The starting design is a nanobody that sits against the strands and neighbouring loops of ThiS, a thiamine biosynthesis protein from Carboxydocella. All structures and binding effects here are computed predictions, not experimental findings.

Target: MVEILLNGQPTSIEAGTTIAALLASKNLNPQLVVVEVNREIIDRNRFAEVALNPGDQVEIVKFLGGG

Starting nanobody: QVQLVESGGGLVQAGGTLKLSCAASGSISVFPIMAWYRQAPGKQRELVASIGREGTTDYADSVKGRFTISKDNAENTLYLRMNSLKPEDTAVYYCKAYVYRRGKLNSYWGQGTQVTVSS

Backbone model:
Amino acid sequence: MVEILLNGQPTSIEAGTTIAALLASKNLNPQLVVVEVNREIIDRNRFAEVALNPGDQVEIVKFLGGG
Amino acid sequence: QVQLVESGGGLVQAGGTLKLSCAASGSISVFPIMAWYRQAPGKQRELVASIGREGTTDYADSVKGRFTISKDNAENTLYLRMNSLKPEDTAVYYCKAYVYRRGKLNSYWGQGTQVTVSS
């Protein structure tokens, strides 16, 4: 287990967890969120390939629009 | 570039109410997301509340039922109404906007406004 900051909160995740796996664990639709890692907005097409590291500052902000 | 300027902070007794404002230099009706964050001394900046283009909101568990995010598109202003304030709410509060520029999503921060809740 490694620790990241998720929306400012210490959060334990399994080593090697990708952005896609983190979103799935939180029941979050990747089409409906913006994800930043260390102040970089990560394109959605990279969510499955970007693994999170200890100490990463991760922001997940929902697109809260529904028409 | 989008400029964001927060105001409305101050010193308030526990149980009190404050309303924060964030004036934007652009038309917020087209911003996909605006949000309030806060940073207490010695702690990391944390997401407090967010609002989408069409007005749907989301809140951190620590503030649900006490804080209300809203916006006024005509005035290009984002708000945070804070009720039932606790000493734990003491922090610098920051406005953040996500904005598309030339098809790419960018984010912008304000400079922050101090909220101090005394017991």
């Amino acid at each position: 287990m490694v620790e990241i900051l998720l929306n400012g909160q210490p959060t334990s995740i399994e080593a090697g967890t990708t952005i896609a796996a983190l979103l799935a664990s939180k029941n979050l639709n990747p089409q409906l969120v913006v994800v930043e890692v260390n102040r970089e907005i990560i394109d959605r097409n990279r969510f499955a390939e970007v693994a999170l590291n200890p100490g990463d500052q991760v922001e997940i902000v929902k697109f809260l629009g529904g028409g | 570039q989008v400029q964001l300027v927060e105001s409305g902070g101050g010193l308030v007794q526990a149980g009190g109410t404050l309303k924060l404002s964030c004036a934007a230099s652009g038309s917020i009706s087209v911003f996909p997301i605006m949000a309030w964050y806060r940073q207490a001394p010695g702690k990391q900046r944390e997401l407090v509340a967010s609002i989408g283009r069409e007005g749907t909101t989301d809140y951190a568990d620590s503030v649900k039922g006490r804080f209300t995010i809203s916006k006024d598109n005509a005035e290009n202003t984002l708000y945070l109404r804070m009720n039932s304030l606790k000493p734990e709410d003491t922090a610098v509060y920051y406005c953040k906007a996500y904005v598309y520029r030339r098809g790419k999503l960018n984010s912008y921060w304000g400079q922050g406004t101090q909220v101090t809740v005394s017991s």

Numbering runs sequentially along each chain, without an antibody scheme. The binder's CDR1 and CDR3 cover target V34, I41, V61 and F63. Binder D58 and K96 form salt bridges with target K62 and E36, while framework residues meet target L5, N7, Q9, Q57 and E59. Each variant mutates the working design, the best binder so far, and is compared with it.

Problem: Is Y98H with N106D a gain or a loss for binding?

Solution: A predicted loss, with no reliable pose. In CDR3, Y98 lies against target V34, I41 and V61 and hydrogen-bonds to E36, while N106 grazes I41. A smaller ring or a new negative charge could be responsible.

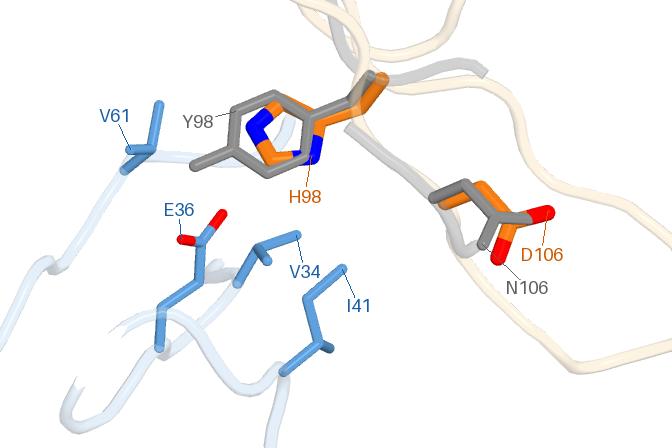
Y98H and N106D near target V34, E36, I41 and V61, with old side chains gray, new ones orange and target residues blue. Throughout, dashed lines are the polar contacts of just the one model drawn; a bond that most other predictions lack is treated as absent in the text.

Problem: Does T57M push affinity up or down?

Solution: Neither, the model suggests. This CDR2 threonine only brushes target L64, and methionine finds no lasting contact, so T57 stays.

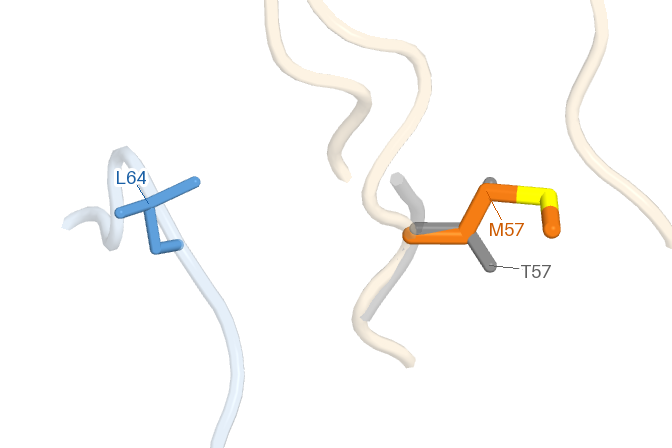
T57M beside target L64.

Problem: Good or bad for binding: L105K?

Solution: Bad, by prediction, and the pose becomes uncertain. CDR3's L105 rests on target V34 and I41, a greasy surface that probably accommodates a charge poorly.

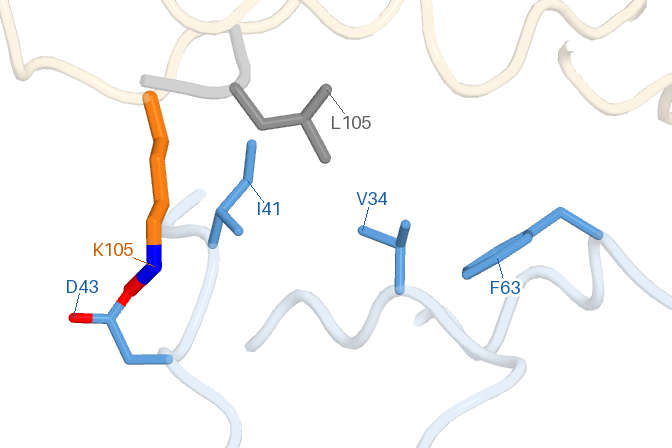
L105K with target V34, I41, D43 and F63.

Problem: Should D58T with L105E be considered a gain-of-binding variant?

Solution: No, it is predicted to lose heavily, with no dependable pose. CDR2 gives up the charge that pairs with target K62, and position 105 again offers a charge to hydrophobic neighbours. Either could hurt.

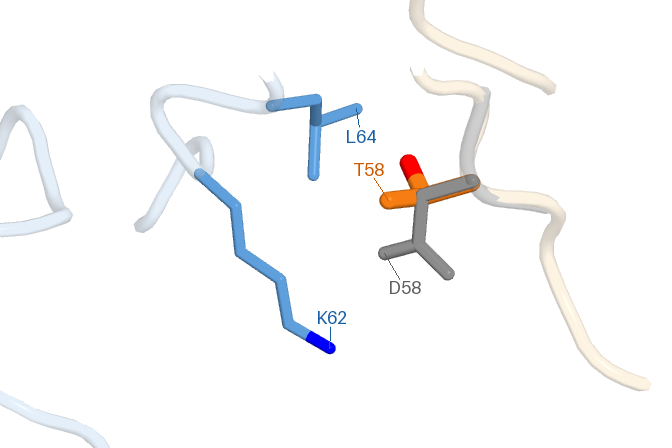
D58T near target K62 and L64, with the variant laid onto the earlier design's pose.

Problem: Would you call Y98F with N106V a gain or a loss?

Solution: A computed wash, so neither is kept. Phenylalanine preserves the ring's contacts but drops the hydrogen bond to target E36, and valine still just grazes I41. Elsewhere, binder Y37 loses its snug fit with target E59, and binder R45 nears the like-charged target R39.

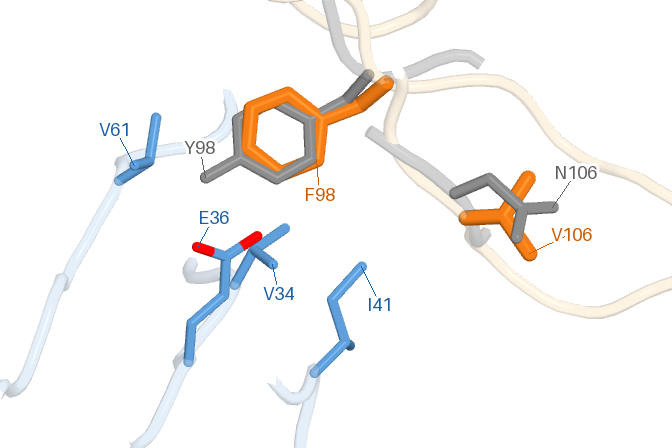
Y98F and N106V with target V34, E36, I41 and V61.

Problem: Do N106V and S107K move affinity up or down?

Solution: Up, in the prediction, and both enter the working design. V106 remains peripheral. In CDR3, S107 hardly reaches the target, whereas lysine lies along E36 and I41, forms a salt bridge with E36 and hydrogen-bonds to the R39 backbone. Those contacts may help, though the mutations come as a pair.

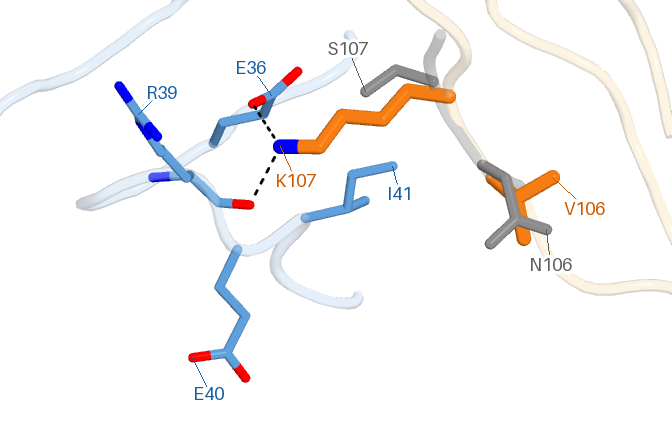
S107K and N106V with target E36, R39, E40 and I41.

Problem: Good or bad for binding: T57H with K96N?

Solution: Very bad, the model says, and it cannot place the binder confidently. T57 has no stable contact to lose, so suspicion falls on removing the salt bridge between CDR3's K96 and target E36.

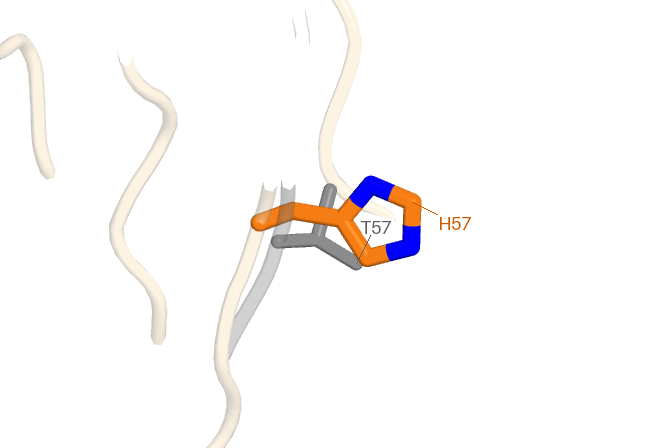
T57H, with no target residue close enough to be drawn.

Problem: Does the D58G and V106N variant gain binding?

Solution: No, the predicted loss is large. Glycine gives up D58's close fit and salt bridge with target K62, while position 106 skims I41 either way. The missing charge pair is the likelier cause.

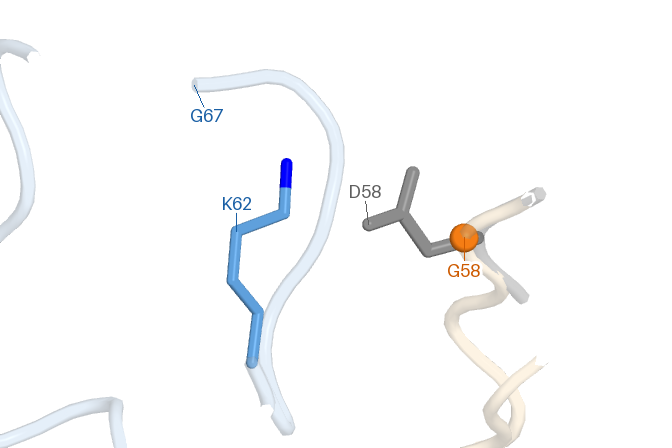
D58G with target K62 and G67.

Problem: Is K96T with L105T a gain or a loss?

Solution: A steep predicted loss, without a trustworthy pose. Threonine cannot replace lysine's charge at target E36, and offers less hydrophobic surface than leucine to V34 and I41. Their separate costs are unknown.

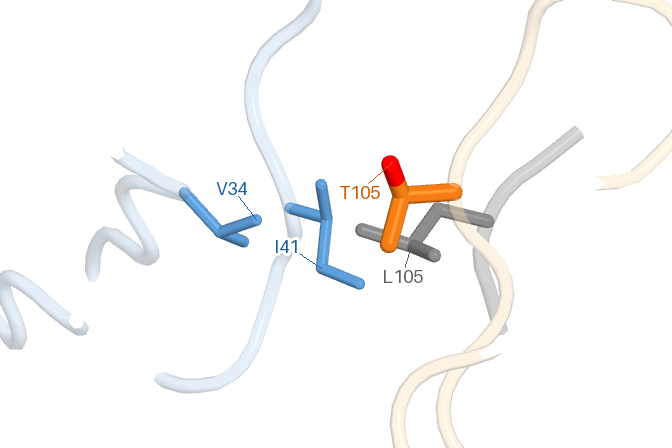
L105T with target V34 and I41.

Problem: Which way do K96N and K107N push affinity?

Solution: Far down, as modelled, leaving the pose unresolved. Both lysines pair with target E36, and neutral asparagines plausibly leave that acid without a countercharge.

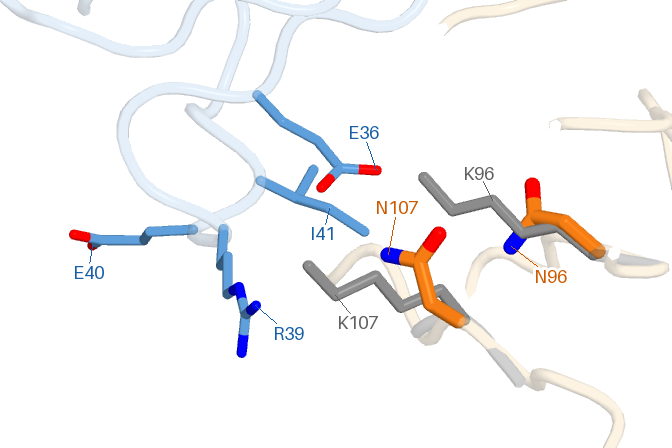
K107N and K96N near target E36, R39, E40 and I41, with the variant laid onto the earlier design's pose.

Problem: Good or bad for binding: P32L?

Solution: Very good, by prediction, and it joins the working design. Both residues sit in CDR1 against target F63, so the contacts alone do not explain the gain. Leucine may cover the ring better or free the loop's backbone.

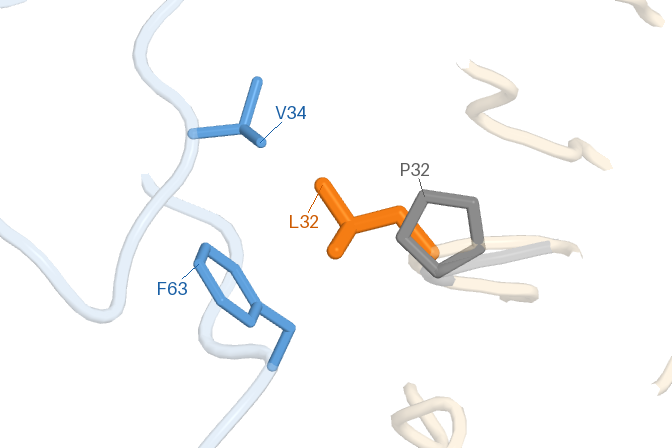
P32L with target V34 and F63.

Problem: Should G52Q with Y98F count as gaining binding?

Solution: No, computed binding drops sharply and no firm pose emerges. Y98F was tolerated alongside N106V, which points tentatively to G52Q. This CDR2 glycine just reaches target F63, and glutamine may crowd the site or strain the loop.

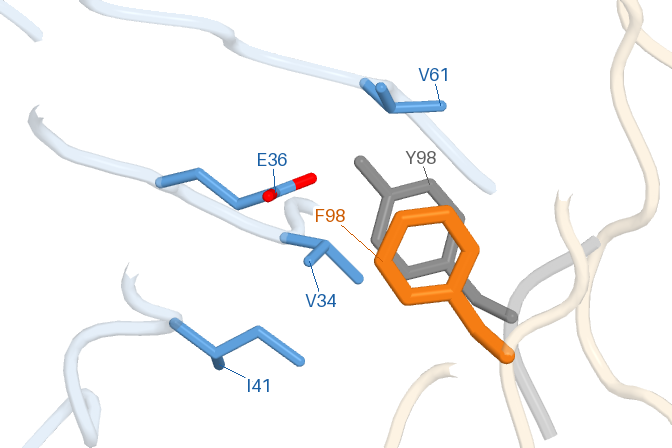
Y98F with target V34, E36, I41 and V61.

Problem: Gain or loss: I33E with S50G?

Solution: A major predicted loss, with the binder's placement in doubt. CDR1's I33 nestles against target V34, V61 and F63, where a carboxylate is probably costly to bury. CDR2's S50 only skirts V61 and K62, though glycine could also loosen the backbone.

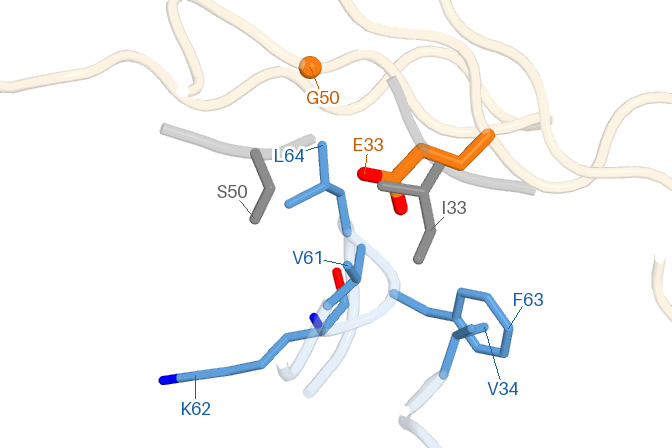
I33E and S50G with target V34, V61, K62, F63 and L64.

Problem: Do I33A and Y98W send affinity up or down?

Solution: Up, the model predicts, and both are carried forward. Alanine retreats to a faint touch on target F63. Tryptophan loses tyrosine's contact with I41 but keeps V34, V61 and the E36 hydrogen bond, and binder K96 gains a salt bridge to target E59. The smaller residue may make room for the larger, but neither is tested alone.

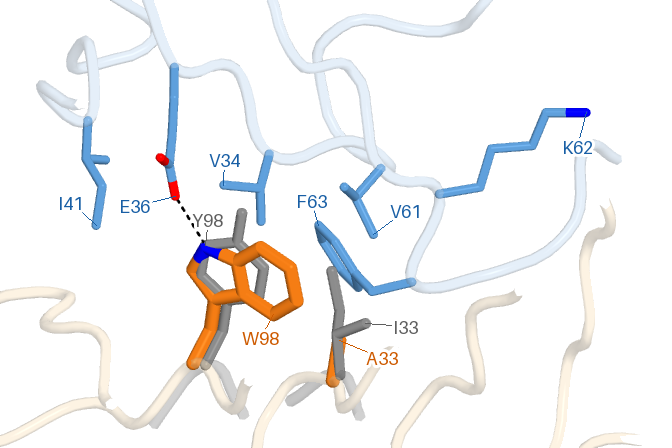
Y98W and I33A with target V34, E36, I41, V61, K62 and F63.

Problem: Good or bad for binding: K107S?

Solution: Neither, by prediction, and K107 stays. Serine only grazes target E36 and I41, surrendering the salt bridge and the hydrogen bond to R39. Those bonds appear dispensable here, which cautions against crediting lysine alone for the earlier gain.

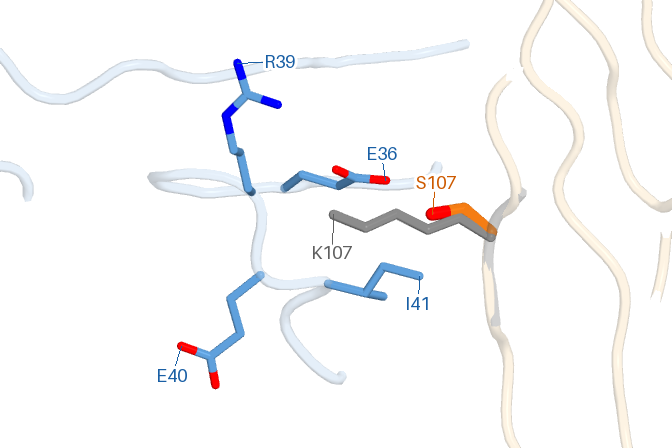
K107S with target E36, R39, E40 and I41.

Problem: Is L32S with S50T a gain-of-binding variant?

Solution: No, it is expected to bind far worse. Serine still meets target F63, and threonine settles against V61. Binder W98 loses target V34 and joins L105 against F63, while binder E54 leaves target L64. Losing leucine's bulk may drive this rearrangement, though S50T could contribute.

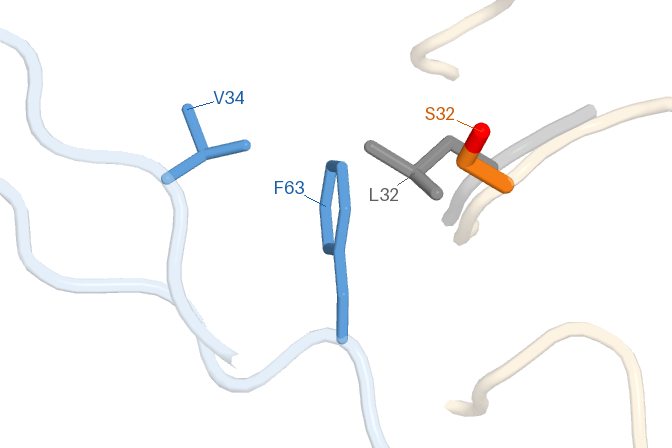
L32S with target V34 and F63.

Problem: Are L105D and V106P a gain or a loss?

Solution: A large modelled loss. Aspartate abandons target V34 and I41, and binder K107 loses its salt bridge to E36. Proline's closer contact with I41 and a new salt bridge from binder R102 to target D43 do not compensate. Position 105 again seems to need a hydrophobic residue, although proline may also distort CDR3.

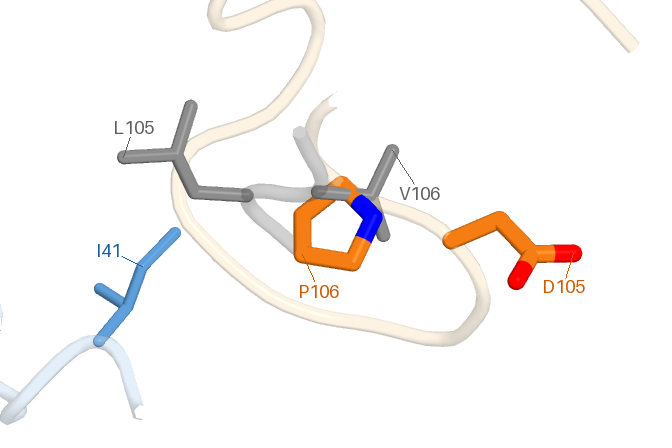
L105D and V106P near target I41, with the old binder laid onto the new pose.

The best design overall carries P32L, I33A, Y98W, N106V and S107K. It is predicted to bind far better than the start, with a confidently modelled interface.

Final nanobody: QVQLVESGGGLVQAGGTLKLSCAASGSISVFLAMAWYRQAPGKQRELVASIGREGTTDYADSVKGRFTISKDNAENTLYLRMNSLKPEDTAVYYCKAWVYRRGKLVKYWGQGTQVTVSS

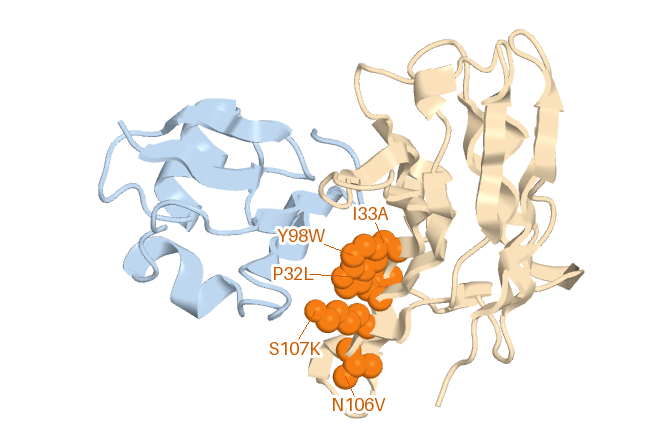
The final complex, with the target pale blue, the binder pale orange and side chains that differ from the start as orange spheres.

For this target, the predictions favor hydrophobic cover over V34, I41, V61 and F63. The binder supplies it with leucine at 32, the clearest single gain, leucine at 105, and a large aromatic at 98, ideally tryptophan paired with alanine at 33.

Around that patch, they favor complementary charges: binder K96 for target E36 and E59, and binder D58 for target K62. Every variant removing either fares much worse, though always with a second mutation. Positions 57 and 107 look more forgiving. Framework residues Y37, Q44, E46 and L47 supply hydrogen bonds throughout the start and final interfaces, but are never mutated.

The predictions argue against charged or small polar residues at 105 and, less directly, against an acid at 33, serine at 32 or a bulky replacement for G52.